Nanobody variants against a Bacteroidia coiled coil domain-containing protein

The surface covered by the nanobody lay along the helices of a coiled coil domain-containing protein from Bacteroidia, where charged side chains were interspersed with hydrophobic ones. All structures and binding outcomes described here were predicted by computation, and none was measured.

Target sequence, possibly one domain of the full protein: MNREKFKEKAKKGIDDLFARIEELESKKEDLKEKSKAKYREIMAEIKEIEADLEAKFRRMDDAGDGKWAEAKDAFSQSAESFKEAFKHLASLFKSQPSSSENEEKADKD

Starting nanobody sequence: QLQLVESGGGLVQAGGSMRLSCAASRNSRYYITGWHRQAPGKQRELVAKIRDGSADYADSVKGRFTISRDNTKNTVYLQMNSLKVEDTAVYYCAAFWRSDIIQYWGQGTQVTVSS

The predicted pose of the binder on its target:
Amino acid sequence: MNREKFKEKAKKGIDDLFARIEELESKKEDLKEKSKAKYREIMAEIKEIEADLEAKFRRMDDAGDGKWAEAKDAFSQSAESFKEAFKHLASLFKSQPSSSENEEKADKD
Amino acid sequence: QLQLVESGGGLVQAGGSMRLSCAASRNSRYYITGWHRQAPGKQRELVAKIRDGSADYADSVKGRFTISRDNTKNTVYLQMNSLKVEDTAVYYCAAFWRSDIIQYWGQGTQVTVSS
Repeated sequence: MNREKFKEKAKKGIDDLFARIEELESKKEDLKEKSKAKYREIMAEIKEIEADLEAKFRRMDDAGDGKWAEAKDAFSQSAESFKEAFKHLASLFKSQPSSSENEEKADKD
Repeated sequence: QLQLVESGGGLVQAGGSMRLSCAASRNSRYYITGWHRQAPGKQRELVAKIRDGSADYADSVKGRFTISRDNTKNTVYLQMNSLKVEDTAVYYCAAFWRSDIIQYWGQGTQVTVSS
């Protein structure tokens, strides 16, 4: 029962991260070229983590009672790596300069 | 969650053509997306699937059916040509994460092929 609840939360968490990544992808063309290059590097890392995460989820789903804790811990480590990669991806969109070239009006006379 | 809505089904004569559409509520590119069908009294079976432009087909439909994706519309299509009475079934759109761990299914659309 608690195992099934954990697995369901894990599935929802993965799906939510995919949805958030898709939102960022819709905005990637707004990034400067240096940030676009970094975006591609992080997305390549995410693809590798995604494959690892899938394999560990399958092992967790198939685990017997004696192996559950180990399988859950392995999955949780990969899930944390996925979240960290997403944070790095998202950070590329936060570094927007707040100052603009707009000149403030000055009183003359 | 990801929602899938099928359209395009109906009645068609044997030898005819039909195009099914599956509209997704958001981009489903991280999922293997495809079509399954279930004929009366039969088990649901894979018809075609697509991921990243790579498509796979059941042997029974190779050369007759084509799956494609339009990412700008979040829509997957199944073009069915040279239809046979044996193709009569409810066709379901599905999206699976890699190893079937996460599954989303549409409601299904009836395809009926008359001789």

Numbering ran sequentially along each chain, without an antibody scheme. Each design was made from the reference, meaning the best design so far, and compared with it. A swap was carried forward only when its design became the new reference.

The first design swapped W to R at position 97, in the binder's CDR3 loop. The starting nanobody had no reliable placement on the target, so the tryptophan's partners were unknown. The variant came out behind in the prediction. It could not be placed reliably either, leaving the loss of a large aromatic surface as only a possible reason.

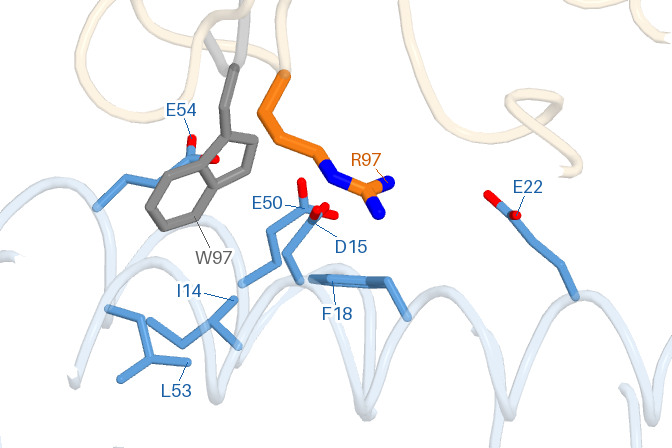
W to R at position 97, with the old side chain in gray, the new one in orange and target residues including I14, F18, E50 and E54 in blue. These views use one predicted model apiece and draw its polar contacts as dashes; a bond that most other predictions lack is treated as absent in the text.

In CDR1, N to S at position 27 shortened a polar side chain whose contacts were likewise unknown. By the model, this design was less likely to bind. Its position on the target remained uncertain, and no contact could explain the decline.

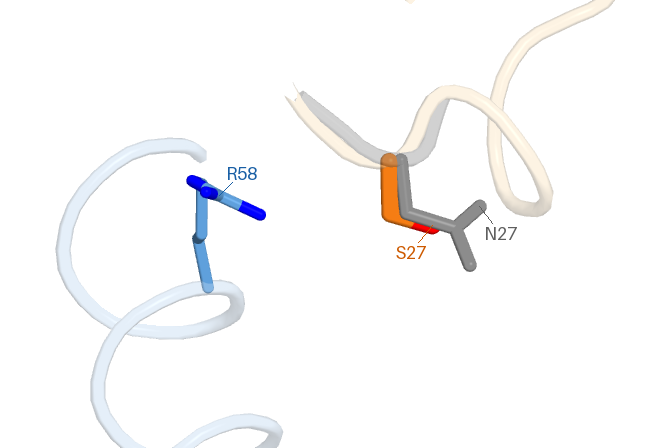
N to S at position 27 near target R58, with the two binders superimposed.

R to N at position 29 removed a positive charge from CDR1, again at a residue with no established partner. The prediction was essentially unchanged, and the starting nanobody remained the reference. N29 made no consistent contact with the target, which suggested that this side chain mattered little.

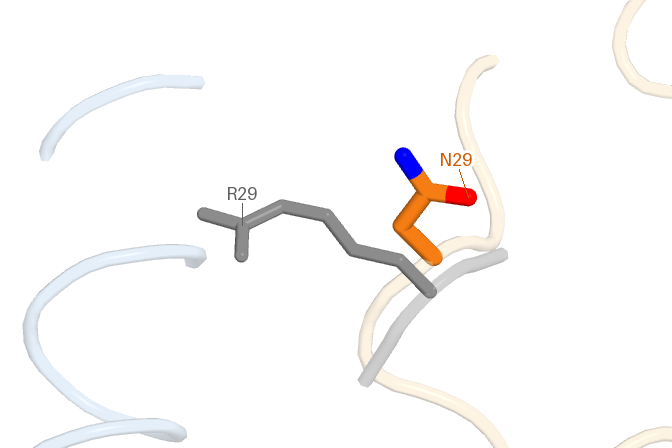
R to N at position 29 in superimposed binders, with no target residue near enough to draw.

Next door, Y to M at position 30 exchanged an aromatic ring, whose contacts were unresolved, for a flexible hydrophobic chain. The design fell behind the reference in the prediction. Methionine may have lacked a useful polar tip, but without a trustworthy complex this was only a guess.

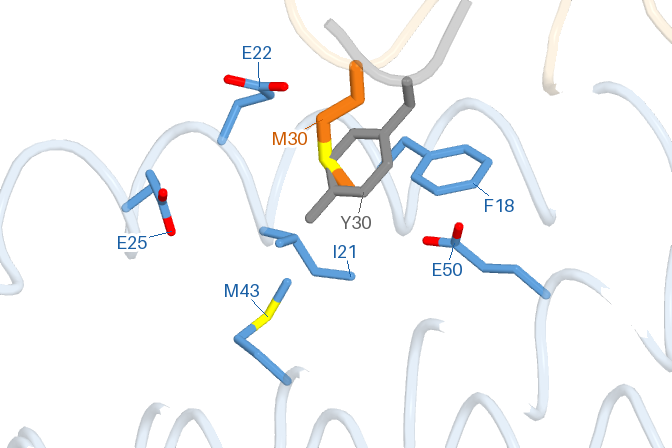
Y to M at position 30 among target F18, I21, E22, E25, M43 and E50.

Y to H at position 31 put a smaller, more polar ring in place of another CDR1 tyrosine with unknown partners. The model judged the result less likely to bind. It gave no dependable binding geometry, so the cause stayed open.

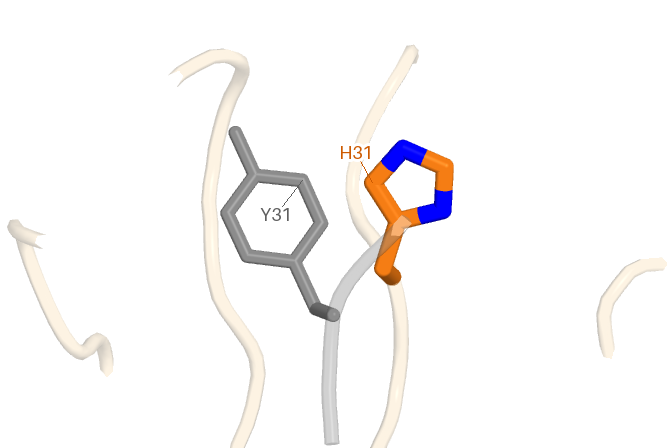
Y to H at position 31 in superimposed binders, with no target residue within drawing range.

N to R at position 27 introduced a long, positive side chain where the asparagine had no assignable contacts. This design came out far ahead in the prediction and became the reference. The nanobody now had a well-defined placement, with R27 resting against target E22. Arginine's reach and charge probably suited this acidic stretch of helix in a way that the short, neutral asparagine and serine could not.

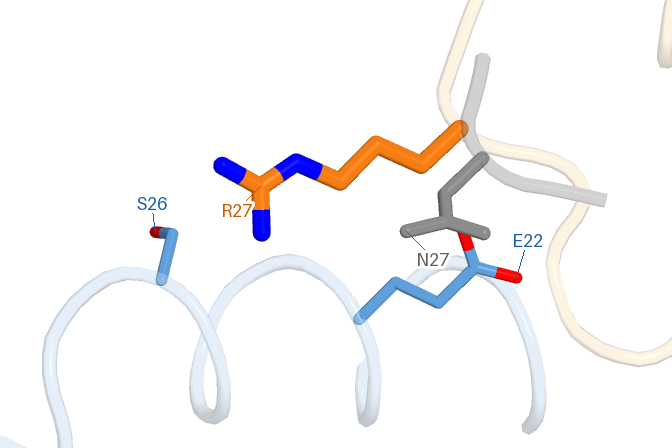
N to R at position 27 beside target E22 and S26.

R to Y at position 27 then replaced the arginine lying against target E22 with an aromatic residue. By the model, the variant was far less likely to bind. Y27 only grazed E22. Elsewhere, binder S28 and S99 gained hydrogen bonds to target E22 and R58, respectively, and binder W97 met target E54, while binder R98 lost its backbone hydrogen bond to target R58. Bulk alone seemed a poor substitute for a flexible, positive side chain.

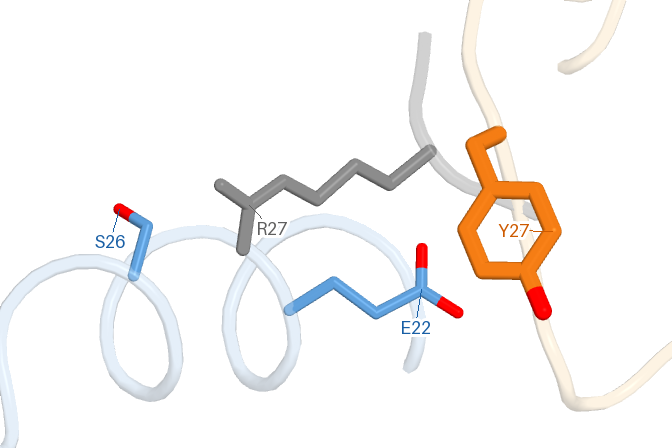
R to Y at position 27, shown with target E22 and S26.

The CDR3 swap R to F at position 98 changed a residue that formed salt bridges with target E50 and E54, leaned on E54 and made a backbone hydrogen bond to target R58. The prediction put this design far behind, and its placement became uncertain. Phenylalanine cannot form salt bridges, so the loss of charge pairing with the glutamates was the likely cause.

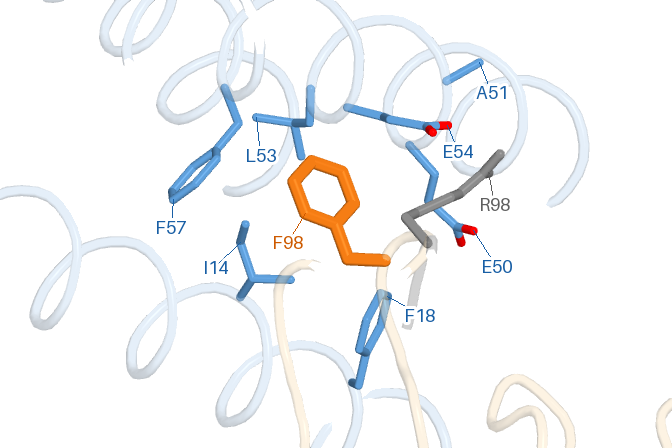
R to F at position 98 in superimposed binders, with target residues including F18, E50, E54 and F57.

I to V at position 101 trimmed a single carbon from a CDR3 side chain nestled against target E54, F57 and R58. The shortened variant was much less likely to bind, according to the model. V101 reached only F57, and binder R98 lost its salt bridge to target E50. Isoleucine apparently filled this spot more completely and may also have steadied the surrounding loop.

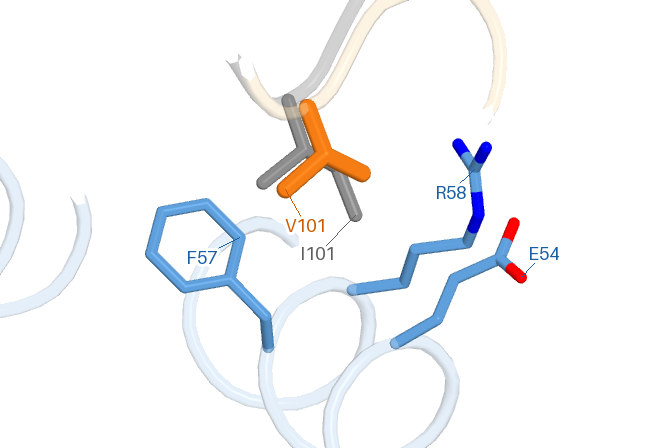
I to V at position 101 next to target E54, F57 and R58.

S to Q at position 99 lengthened a polar CDR3 residue that just brushed target R58. The design moved ahead in the prediction and became the reference, carrying both R27 and Q99. Glutamine also made only glancing contact with R58, so the contacts did not explain the gain, although its longer reach may have helped.

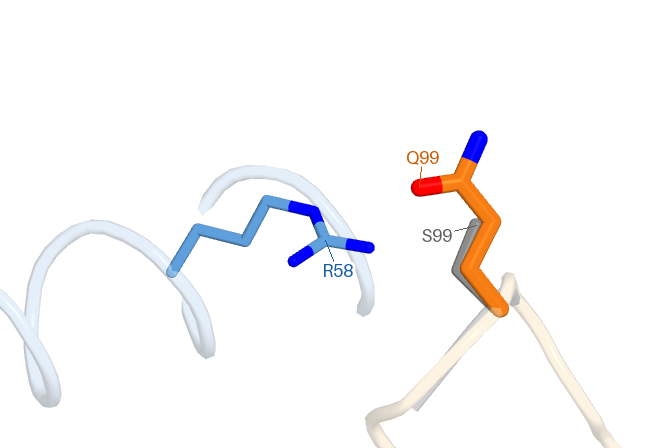
S to Q at position 99 alongside target R58.

Y to R at position 30 replaced a tyrosine that, in this reference, lay against target F18, I21, E22 and E50. The model rated the design far more likely to bind, and R30 joined R27 and Q99 in a new reference. The arginine still rested on F18 and E50, while forming salt bridges with target E22, E25 and E50 and a backbone hydrogen bond to E22. Binder L2 also gained a backbone hydrogen bond to target D15, binder R27 a salt bridge to target E23, and binder W97 contact with target E54. Arginine probably preserved some of the ring's packing while answering the surrounding negative charge, which neither tyrosine nor methionine could do.

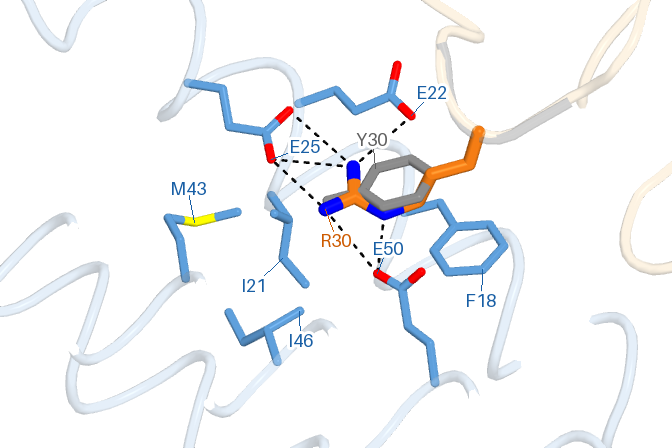
Y to R at position 30 amid target residues including F18, I21, E22, E25 and E50.

At the end of CDR3, Y to H at position 104 altered a residue that both hydrogen-bonded to target D15 and pressed against it. This design trailed the reference in the prediction. H104 kept the hydrogen bond but lost the packing. Binder R26, S28 and R30 gained contacts with target E22, whereas binder Q1 left target K12 and binder R27 left target E23 and S26. The smaller ring may have let the nanobody shift into a poorer fit.

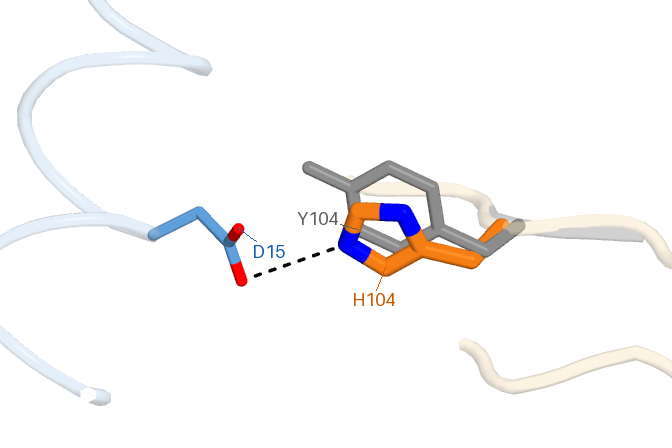
Y to H at position 104 beside target D15.

Y to N at position 104 exchanged the same tyrosine, with its hydrogen bond and packing at target D15, for a small amide. By the model, binding was far less likely, and no reliable complex emerged. Taken with histidine, this suggested that ring surface and reach mattered here, beyond the mere ability to form a hydrogen bond.

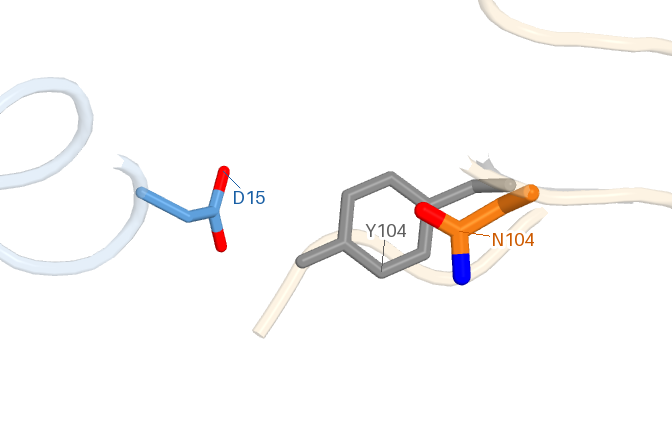
Y to N at position 104 near target D15, with the two binders superimposed.

S to I at position 28 placed a branched hydrophobic residue in CDR1, where serine made a backbone hydrogen bond to target E22. The design landed far behind in the prediction. I28 had no stable contact with the target. Although binder R30 gained packing against E22, binder L2 and R29 lost their backbone hydrogen bonds to target D15 and E22, respectively, and binder Y31 came away from target F18. The bulkier residue probably distorted the loop, disturbing its neighbours as well.

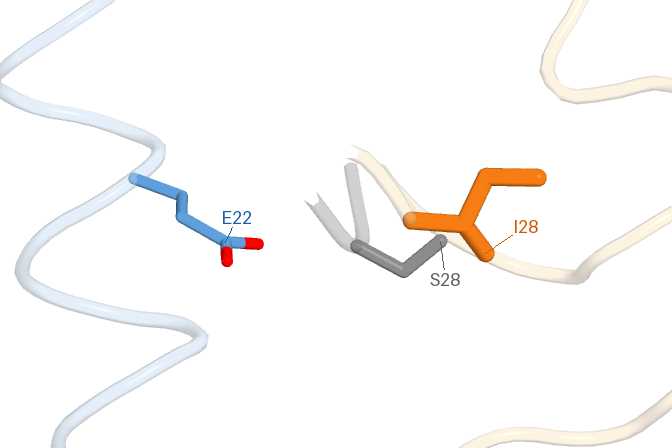
S to I at position 28, shown with target E22.

R to H at position 29 changed a residue with a backbone hydrogen bond to target E22 and a salt bridge to target E25. The model found the variant about as likely to bind, and the reference stayed. H29 retained the backbone bond without the salt bridge. That charge pair seemed dispensable, perhaps because binder R30 already engaged E25.

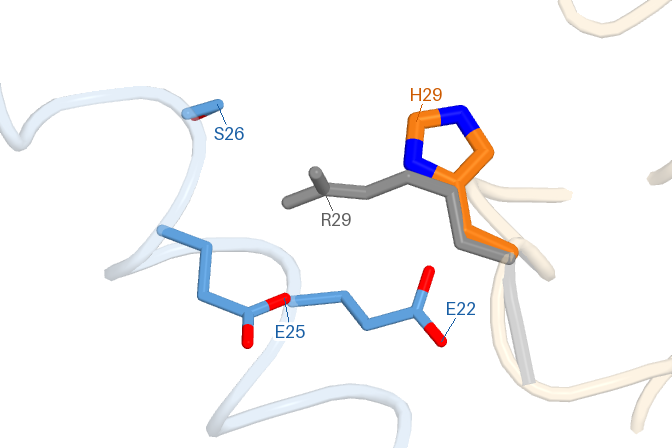
R to H at position 29 near target E22, E25 and S26.

Also in CDR1, R to Y at position 26 replaced an arginine that formed a salt bridge with target D15 and sat against target A19. In the prediction, this design came out far behind. Y26 still touched A19 and hydrogen-bonded to D15, but binder R27 lost its contacts with target E23 and S26, and binder S28 lost its backbone hydrogen bond to target E22. A neutral hydrogen bond apparently could not anchor the loop as the charge pair had.

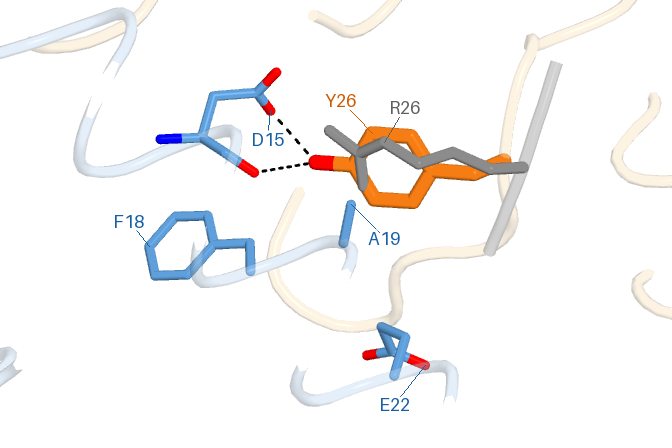
R to Y at position 26 among target D15, F18, A19 and E22.

R to T at position 29 substituted a short polar residue for the arginine that paired with target E25 and made a backbone hydrogen bond to target E22. The design came out roughly level in the prediction and was not carried forward. T29 kept the backbone bond and added a hydrogen bond to E22, while binder R27 traded its contacts with target E23 and S26 for a salt bridge to E22. As with asparagine and histidine, the identity of this side chain appeared to matter little.

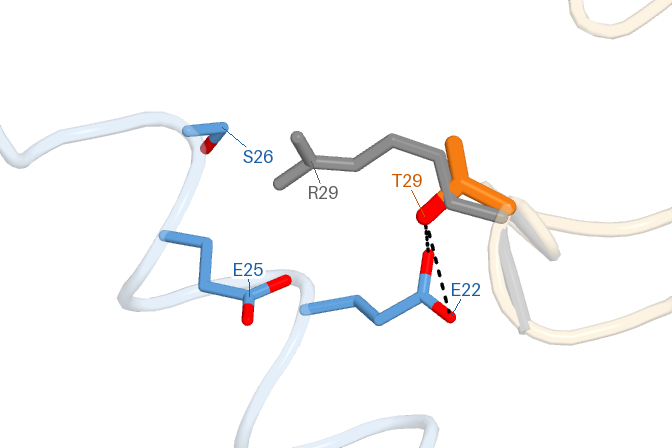
R to T at position 29 alongside target E22, E25 and S26.

I to S at position 102 put a small polar residue where a CDR3 isoleucine rested on target K11 and I14. The variant was much less likely to bind, by the model, and could not be positioned with confidence. Serine presumably offered too little nonpolar surface to cover I14 and the hydrocarbon stem of K11.

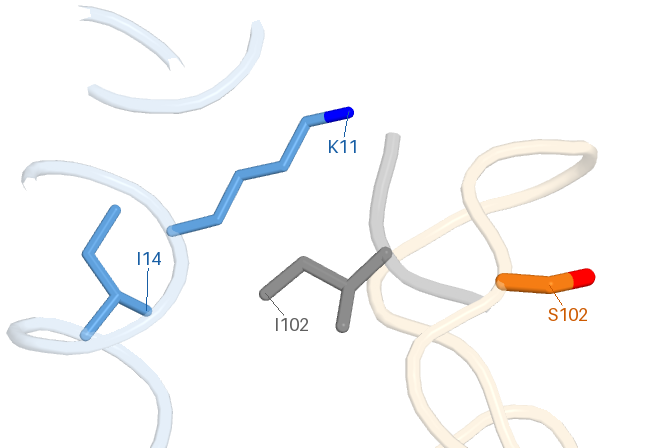
I to S at position 102 next to target K11 and I14.

W to Y at position 97 exchanged one aromatic residue for another, at a site where tryptophan spanned target I14, F18, E50 and E54. The prediction left this design far behind the reference, with no dependable placement. Since arginine had also fared poorly here, the broad tryptophan ring system was probably needed to stretch across this patch.

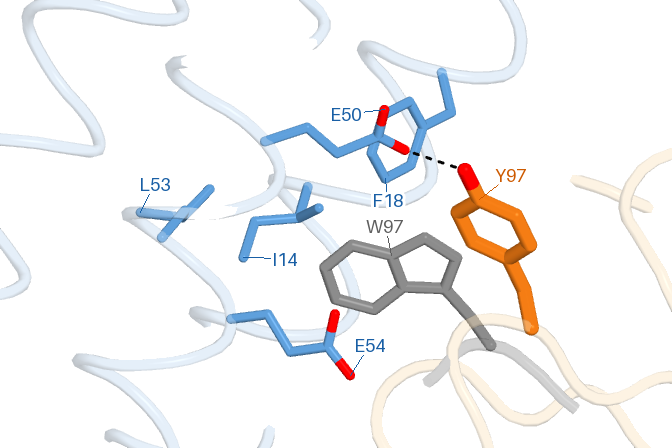
W to Y at position 97 amid target I14, F18, E50, L53 and E54.

The best design overall combined N to R at position 27, Y to R at position 30 and S to Q at position 99. By the model, it was far more likely to bind than the starting nanobody, and its interface was confidently predicted.

Final nanobody sequence: QLQLVESGGGLVQAGGSMRLSCAASRRSRRYITGWHRQAPGKQRELVAKIRDGSADYADSVKGRFTISRDNTKNTVYLQMNSLKVEDTAVYYCAAFWRQDIIQYWGQGTQVTVSS

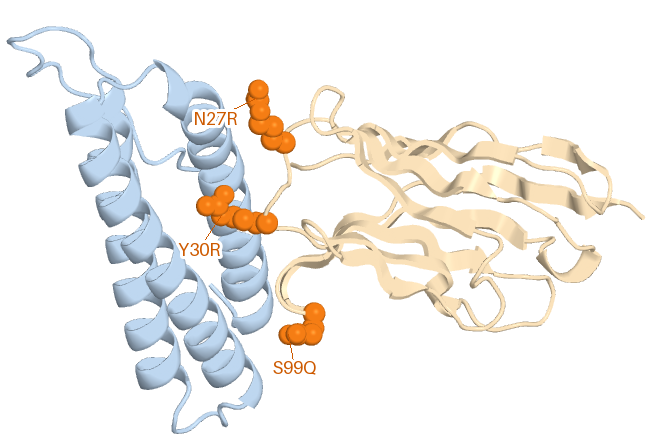
The whole final complex, with the target in pale blue, the binder in pale orange and the side chains that differ from the start as orange spheres.

The predictions favored a binder that met this target's acidic residues with well-placed arginines. In CDR1, R26 paired with target D15, R27 with target E23, and R30 with target E22, E25 and E50. In CDR3, R98 paired with target E50 and E54. Location seemed to matter more than total charge, since position 29 gave up its arginine at little predicted cost. Glutamine was preferred to serine at position 99 and hydrogen-bonded to target R58 in the final complex, where binder D100, never varied, formed a salt bridge with the same residue.

The predictions also favored full-sized packing residues: W97 over target I14 and F18, I101 against target F57 and its neighbours, I102 on target K11 and I14, and tyrosines at positions 31 and 104 beside target D15. Position 28 did better with a small serine than with isoleucine. The swaps to avoid, by the model, were aromatic replacements for the arginines at positions 26, 27 and 98, branched bulk at position 28, and smaller side chains at the packing positions, even ones as similar as valine for isoleucine or tyrosine for tryptophan.